Shaping a nanobody against a Bacteroides pyrophosphokinase

Our target was 2-amino-4-hydroxy-6-hydroxymethyldihydropteridine pyrophosphokinase, an enzyme of folate synthesis, from an unclassified Bacteroides. The site was a stretch of strands and the loops beside them, mixing hydrophobic and charged side chains.

The target sequence, possibly just one domain of the protein, was: MHSCFICIGSNTYSEKNMELARKELQRFFPDIVFGKEVETKPLLFRKNLTPFHNQTGRFHSSQSSEEIKRTCKQIERQAGRMPEDKSKEIVKLDIDLVQYDDFILKPEDMQRPYMKG

The binder was a nanobody, and it started as: EVQLVESGGGLVQAGGSLRLSCAASGSIFRIALTGWYRQAPGKQRVVVASILPGSWSFYSNSVKGRFTISRDNAKNTVYLQMNSLKPEDTAVYYCWLVARPHGFYWGQGTQVTVSS

Structure prediction before any mutation:
């Protein structure tokens, strides 16, 4: 069994989409434990300043990280992602596997490691 | 923008202790999975410990029972208490945090050197 940590985020239809994520993630990963849902300002967004709803999840799985990522993508698609959403900074639902045992999985949006003046 | 600043590294004899601190700027800390990884010369970096906002924690097998991770959400700070240090713990230790979709951040690192 592998220790798996995910991050869930939404800035559009957030009540509906966060609930969708929780229900589907519990169905696929029955031992999942969610952290508190928290609203934050977006970081690195310039076009869409709508606040994010954020939630972490922790579960165990015998599946590979790739199988888990595919499940997360399937759930994201249920929220109705459109091709143009990314350029408009619309995040209906993002579910990212961020840690798998002692590996931090590569983030798609790399951040600077240090403060820059 | 999120900034991470590590402190508390140094030189210590085997069997000794050190406490690392990492202060984060910005509001993202309270929602983040955060923790520490280390990188020894010539090796790949590995997660040492991680902690969720609700204080659930993960430890690599190499440090279980010797290291304790904790967080103070009011101070936006994550700590790593390192006890019973061994020469193989010698590495640069980096704090990190992740909150998707906001991003993944890590600091400059702090050197820990354990002499025999």
């Amino acid at each position: 069994m592998h220790s798996c940590f995910i991050c869930i985020g939404s800035n559009t239809y957030s009540e509906k989409n966060m609930e969708l994520a929780r229900k589907e993630l519990q169905r696929f990963f029955p031992d999942i434990v969610f952290g508190k849902e928290v609203e934050t300002k977006p970081l690195l967004f310039r076009k869409n300043l709508t606040p994010f709803h954020n939630q972490t999840g922790r579960f165990h799985s015998s599946q590979s990280s790739e199988e888990i990522k595919r499940t997360c993508k399937q759930i994201e698609r249920q929220a109705g992602r459109m091709p143009e959403d990314k350029s408009k900074e619309i995040v209906k639902l993002d579910i990212d596997l961020v840690q798998y045992d002692d590996f931090i999985l590569k983030p798609e949006d790399m951040q600077r490691p240090y403060m820059k003046g | 923008e999120v900034q991470l600043v590590e402190s508390g590294g140094g030189l210590v004899q085997a069997g000794g202790s050190l406490r690392l601190s990492c202060a984060a700027s910005g509001s993202i800390f309270r929602i983040a999975l955060t923790g520490w990884y280390r990188q020894a010369p010539g090796k790949q970096r590995v997660v040492v410990a991680s902690i969720l906002p609700g204080s659930w924690s993960f430890y690599s097998n190499s440090v279980k029972g010797r290291f304790t991770i904790s967080r103070d959400n009011a101070k936006n700070t994550v700590y790593l208490q390192m006890n019973s240090l061994k020469p193989e713990d010698t590495a640069v230790y980096y704090c990190w945090l992740v909150a998707r979709p906001h991003g993944f951040y890590w600091g400059q690192g702090t050197q820990v050197t354990v002499s025999s």

Residues are numbered sequentially along each chain, not by an antibody scheme. Every structure and binding effect here was computed, and none was measured.

At the start, the binder's CDR2 lay around target F5, T56 and R58, while its CDR3 reached from target L43 across to C7, D96 and I104. Binder framework residue V47 made a backbone hydrogen bond with target D102. Each variant was built on the best design so far, the working design, and compared with it.

We began with F to V at position 58 and Y to Q at position 105, which pushed predicted binding sharply downward. Binder F58, in CDR2, had rested on target S3, F5, D101 and D102, while binder Y105, in CDR3, only grazed the target. The variant could not be placed reliably, so we had no new contacts to read. The lost ring at 58 was the likelier culprit, but the pair left that open.

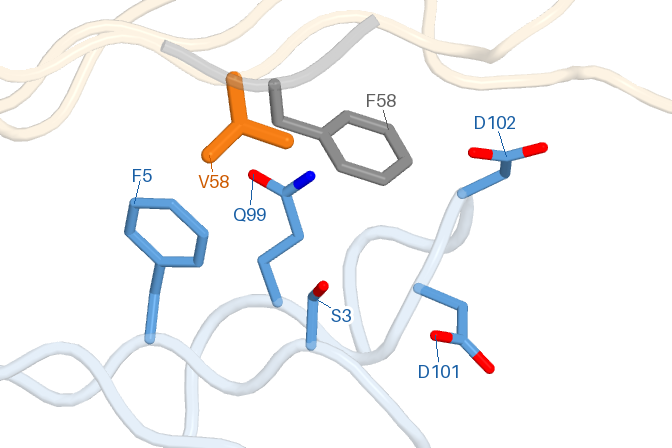
F to V at binder position 58 near target S3, F5, D101 and D102, with the old side chain gray, the new one orange and target residues blue, as in all the close-ups. These views use one predicted model apiece and draw its polar contacts as dashes; the text counts only contacts that most of the models share.

For F to Y at position 58 with R to L at position 100, our model estimated a boost in binding. The tyrosine kept the ring against target F5 and added a hydrogen bond to target D102. In CDR3, the leucine gave up arginine's salt bridge with target D96, but still touched target C7 and D96 and made a backbone hydrogen bond to target N54. The pose shifted too, bringing binder Y37 onto target I104 and binder V47 onto target Q99 and F103. Neither mutation could take sole credit, and both entered the working design.

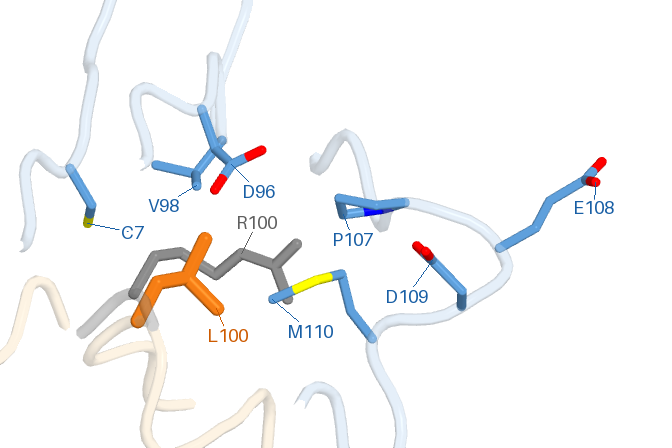
R to L at binder position 100, with target C7, D96, V98 and M110.

Carrying Y to T at position 58, the modelled complex appeared far less stable than the working design. Threonine still reached target F5, but lost target S3, D101 and the hydrogen bond to D102. A short, branched side chain apparently could not span this patch.

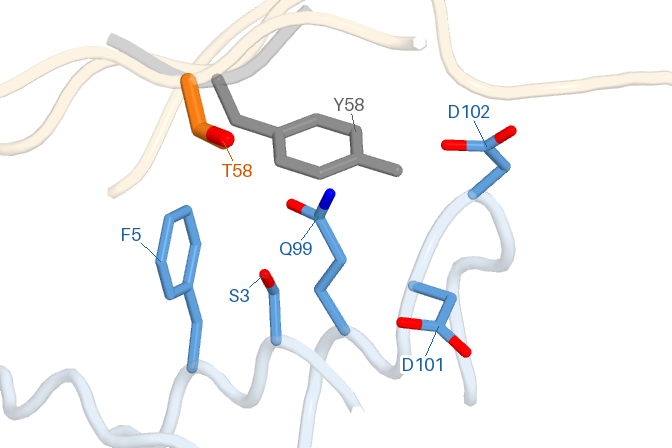
Y to T at binder position 58, with target S3, F5, D101 and D102.

Next came G to D at position 54 with Y to F at position 58, predicted to bind more tightly than the working design. Position 54, in CDR2, had no lasting target contact before or after. The restored phenylalanine touched target D102 without a hydrogen bond, and binder F104 picked up target M110. The hydroxyl therefore looked dispensable, though the contacts did not explain the gain. We kept both mutations.

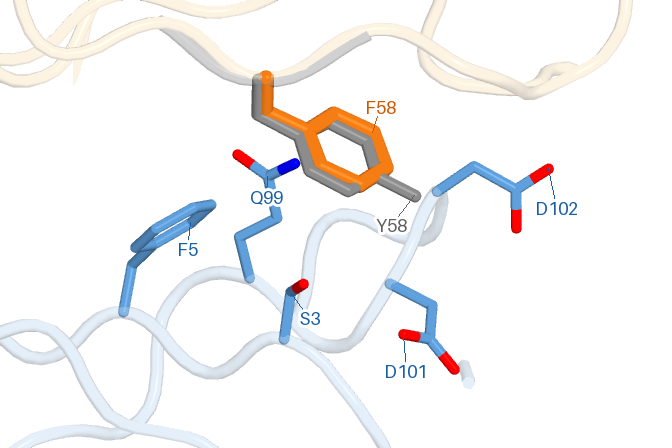
Y to F at binder position 58, with target S3, F5, D101 and D102.

On W to S at position 56 with L to S at position 100, the computed verdict was weaker binding. Binder W56, in CDR2, had leaned on target F5 and R58; serine hydrogen-bonded to R58 but left F5. The serine at 100 hydrogen-bonded to target D96 and touched C7, but lost the leucine's contacts with target V98, P107 and M110. The new polar bonds seemingly did not repay the lost packing.

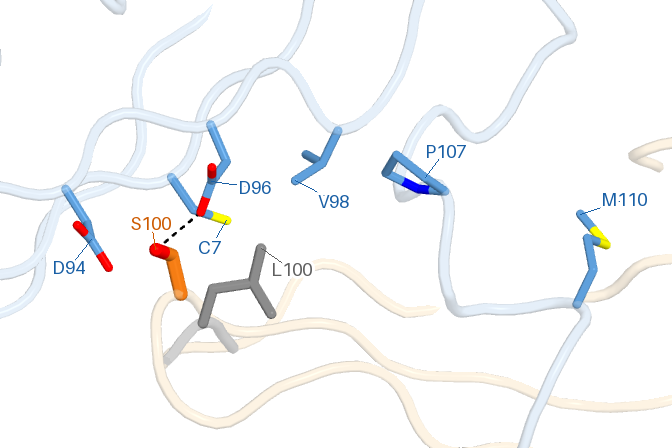
L to S at binder position 100, with target C7, D96, V98 and M110.

According to the structural model, L to W at position 100 decreased binding. Tryptophan kept the backbone bond to target N54 and the contact with M110, but traded target D96, V98 and P107 for D94 and D109. The large ring probably fitted poorly where leucine had sat.

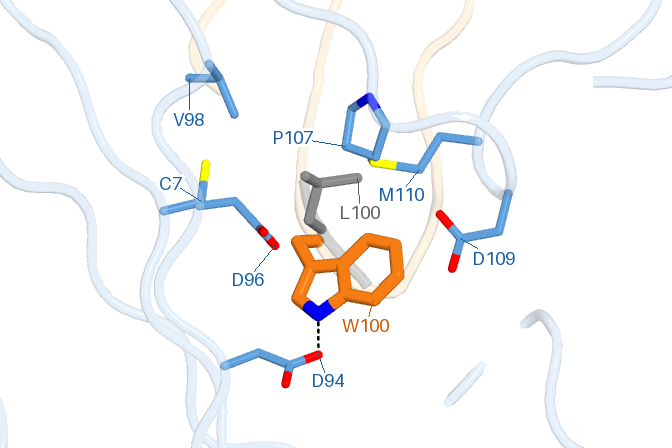
L to W at binder position 100, with target D94, D96, D109 and M110.

Then L to F at position 52 moved predicted binding upward. This CDR2 residue touched target F5, T56 and R58 both before and after, so the likely benefit was a broader, flatter face against the same partners. Binder L100 also moved, leaving target V98, P107 and M110 for C7, I8 and D94. The phenylalanine joined the working design.

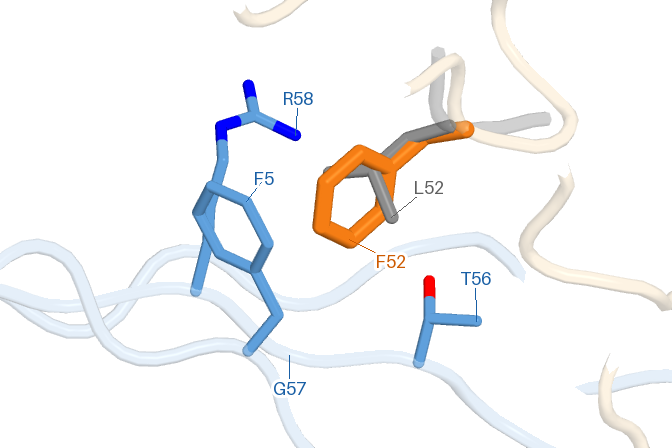
L to F at binder position 52, with target F5, T56 and R58.

With S to H at position 50 and L to F at position 100, our model estimated greatly diminished binding. Binder S50, in CDR2, had hydrogen-bonded to target Q99, and binder L100 had nestled against target C7, I8, G9 and D94. No dependable pose emerged. Both mutations added bulk, so crowding at either place was plausible.

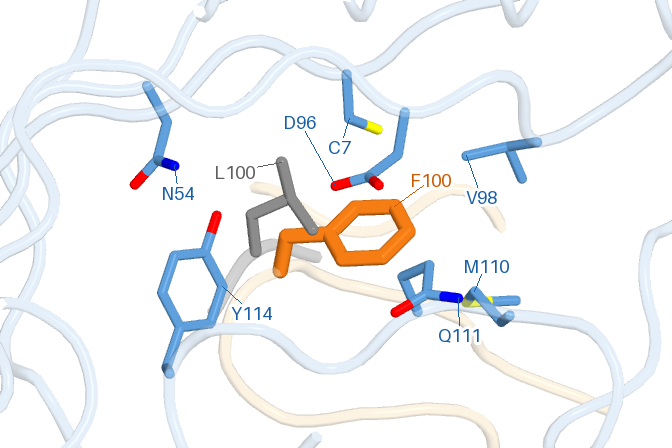
L to F at binder position 100, with target C7, N54, D96 and V98.

With P to L at position 101, the modelled complex appeared about as stable as the working design. In CDR3, the proline had touched target F45 and F52. Leucine kept F52 and exchanged F45 for target G9, S10, V91 and D94. Touching more residues brought no evident advantage, so proline stayed.

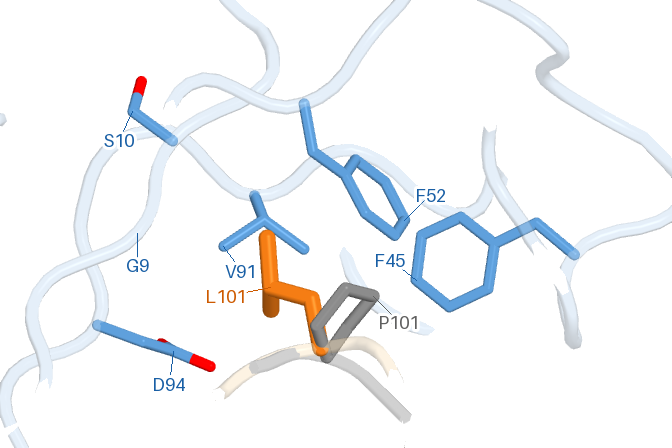
P to L at binder position 101, with target G9, F45, F52 and D94.

The pairing of W to G at position 56 and P to G at position 101 was predicted to be much looser than the working design. The first glycine left target F5 and hardly reached R58; the second left target F45 and only brushed L44 and F52. Two packing surfaces had gone, and the glycines may also have made both loops floppier.

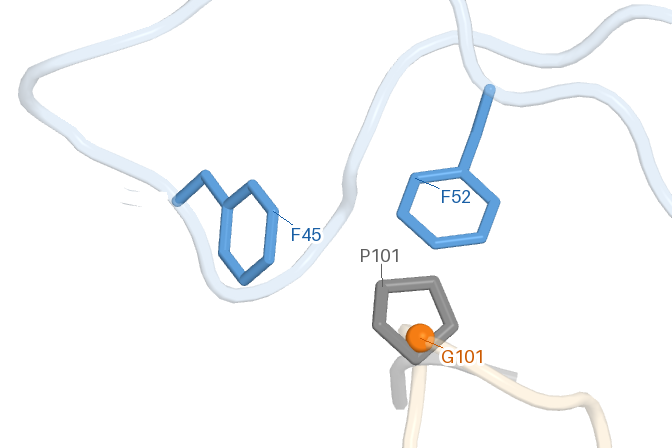
P to G at binder position 101, with target F45 and F52.

For D to E at position 54, the computed call was no real difference. In the current model, the aspartate formed a salt bridge with target R58, whereas glutamate merely skimmed target G35 and T56. That suggested the bridge contributed little. We retained aspartate.

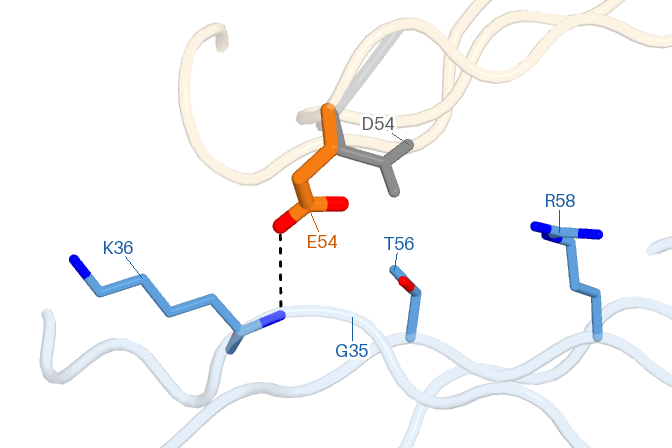
D to E at binder position 54, with target G35, T56 and R58.

In the structural model, L to I at position 33 increased binding. This CDR1 side chain switched from target F5 to T56, and binder F104 gained target V98. With size and hydrophobicity unchanged, the benefit presumably came from shape, as isoleucine branches closer to the backbone. It became part of the working design.

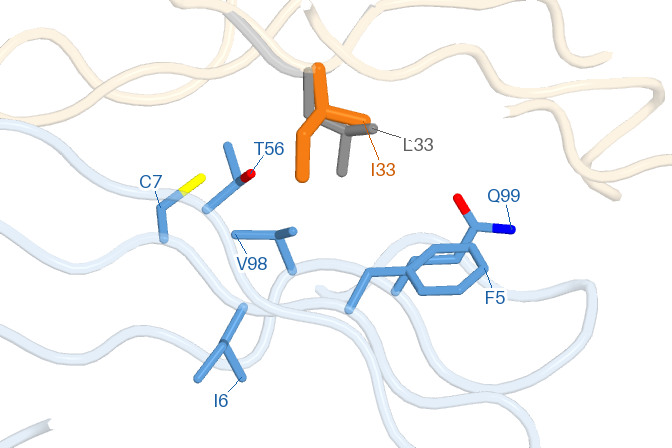
L to I at binder position 33, with target F5, T56 and V98.

Together, L to A at position 100 and H to R at position 102 sent predicted binding downward. Alanine held only target C7, losing I8, D94 and the backbone bond to N54. Binder H102, in CDR3, had lain on target L43 and L44, while arginine found no stable partner. Binder P101 also lost target F45, so either mutation could have unsettled the loop.

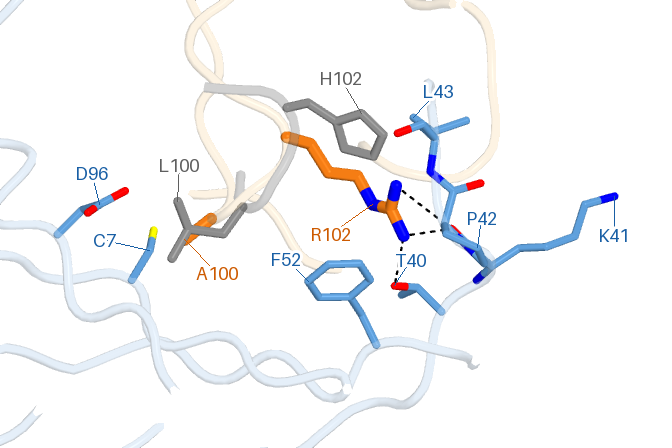
L to A at binder position 100 and H to R at position 102, with target C7, L43, F52 and D96.

Our model estimated that Y to T at position 105 left binding essentially unchanged. Tyrosine had scarcely met target L44, and threonine touched target P113 instead. The position looked peripheral, which strengthened the suspicion that valine at 58 had caused the first variant's loss. Tyrosine remained.

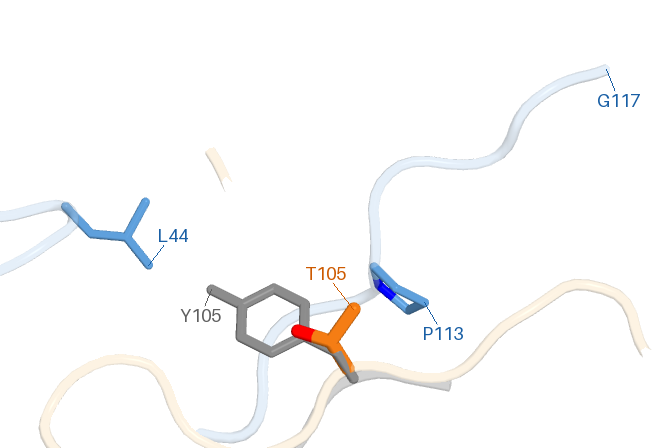
Y to T at binder position 105, with target L44 and P113.

Carrying W to G at position 56 alone, the complex was predicted to be far less stable than the working design. Glycine again lost target F5 and kept only faint contact with R58, while CDR3 let go of target F45 and V98. This isolated the tryptophan's importance, probably as a broad surface against both an aromatic ring and an arginine.

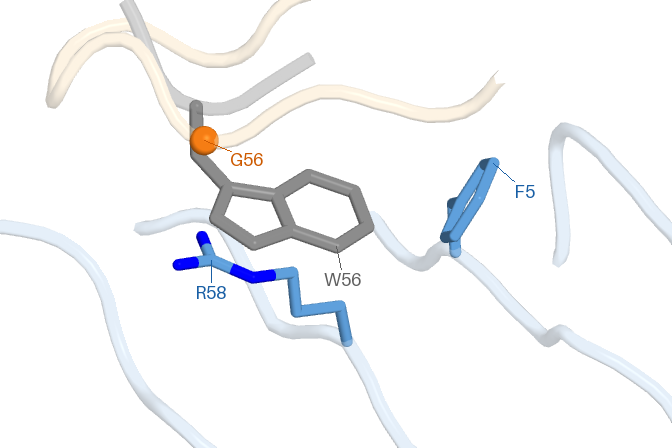
W to G at binder position 56, with target F5 and R58.

We then tried P to L at position 53 with H to F at position 102, expected to bind much more loosely than the working design. In CDR2, leucine lost the proline's contact with target T56. The phenylalanine left target L43 and L44 for target F52. The pose shifted, and binder I31 came away from target V38, T40 and N54. Either mutation might have triggered that rearrangement.

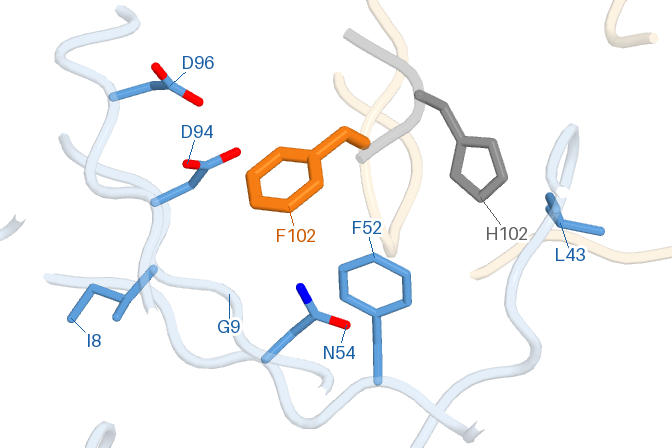
H to F at binder position 102, with target L43, F52 and N54.

For F to L at position 58, the computed verdict was worse binding. Leucine kept target F5 but no longer reached target S3 or D101. Hydrophobicity alone did not seem sufficient here.

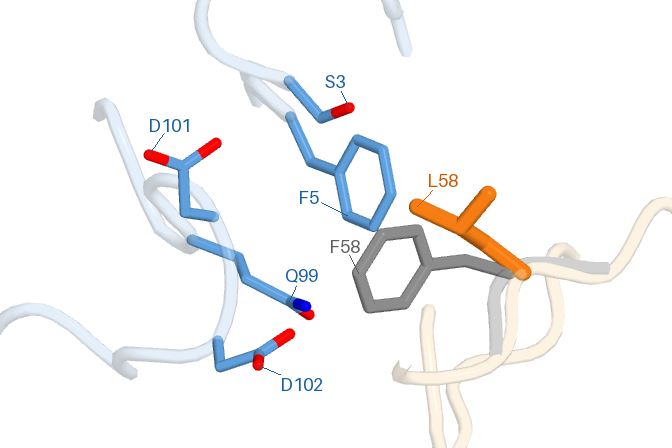
F to L at binder position 58, with target S3, F5 and D101.

According to the structural model, F to H at position 58 left binding about the same. Histidine also lost target S3 and D101, but it set a flat ring against target F5 and hydrogen-bonded to target D102, which may have compensated. Phenylalanine stayed in place.

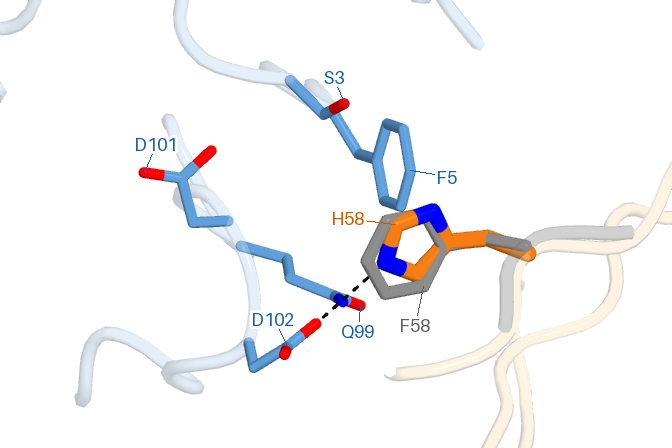
F to H at binder position 58, with target S3, F5, D101 and D102.

Combining P to G at position 101 with H to R at position 102 lowered predicted binding. Glycine lost target F45 and barely reached target F52. Arginine kept target L43 and hydrogen-bonded to target T40 and the backbone of K41, but lost L44. Again, added hydrogen bonds apparently failed to offset lost packing, though the two mutations could not be separated.

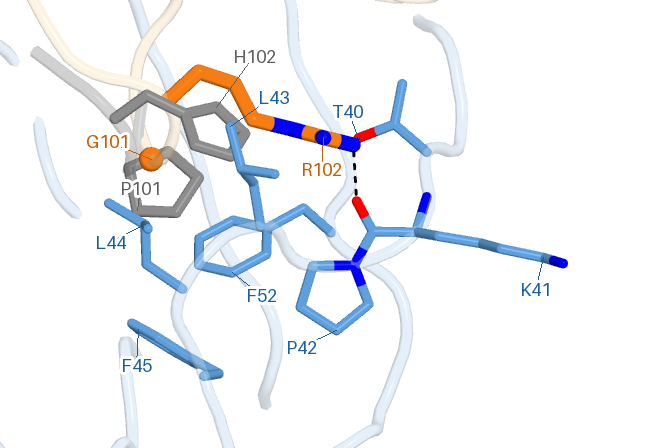
P to G at binder position 101 and H to R at position 102, with target T40, K41, L43, F45 and F52.

The overall best was the working design completed by isoleucine at 33. It differed from the start by L to I at position 33, L to F at 52, G to D at 54 and R to L at 100, with phenylalanine restored at 58. It was predicted to bind far better than the start, with a confidently modelled interface.

Its sequence was: EVQLVESGGGLVQAGGSLRLSCAASGSIFRIAITGWYRQAPGKQRVVVASIFPDSWSFYSNSVKGRFTISRDNAKNTVYLQMNSLKPEDTAVYYCWLVALPHGFYWGQGTQVTVSS

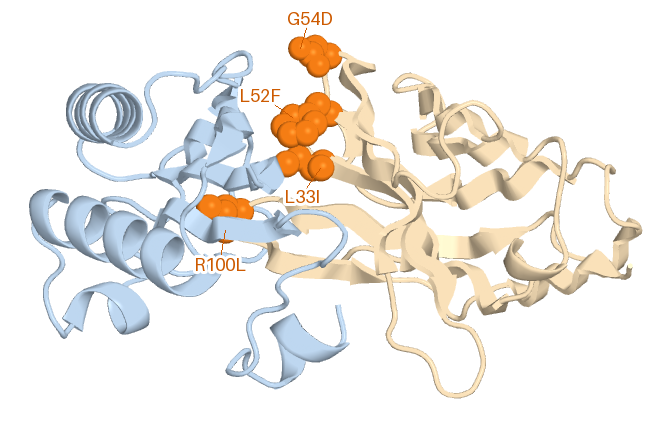
The whole final complex, with the target pale blue, the binder pale orange and side chains that differ from the start as orange spheres.

So what did this target want? Above all, the predictions favored aromatic rings around target F5 and R58: phenylalanine at binder position 52, tryptophan at 56, and a ring at 58, where histidine matched phenylalanine and tyrosine was also workable. Beside them, they preferred isoleucine at 33, against target T56. In CDR3 they favored a medium-sized hydrophobic residue, leucine, at 100 near target C7 and I8, and proline or leucine at 101 against target F52.

The best design also kept binder S50 bonded to target Q99, P53 on target T56, and H102 on target L43 and L44, although these were only ever changed in pairs. Positions 54 and 105 tolerated glutamate and threonine, respectively. The predictions argued against stripping the side chain from 56, putting a non-aromatic residue at 58 or enlarging 100 to tryptophan, and they generally discouraged giving up packing for an extra hydrogen bond.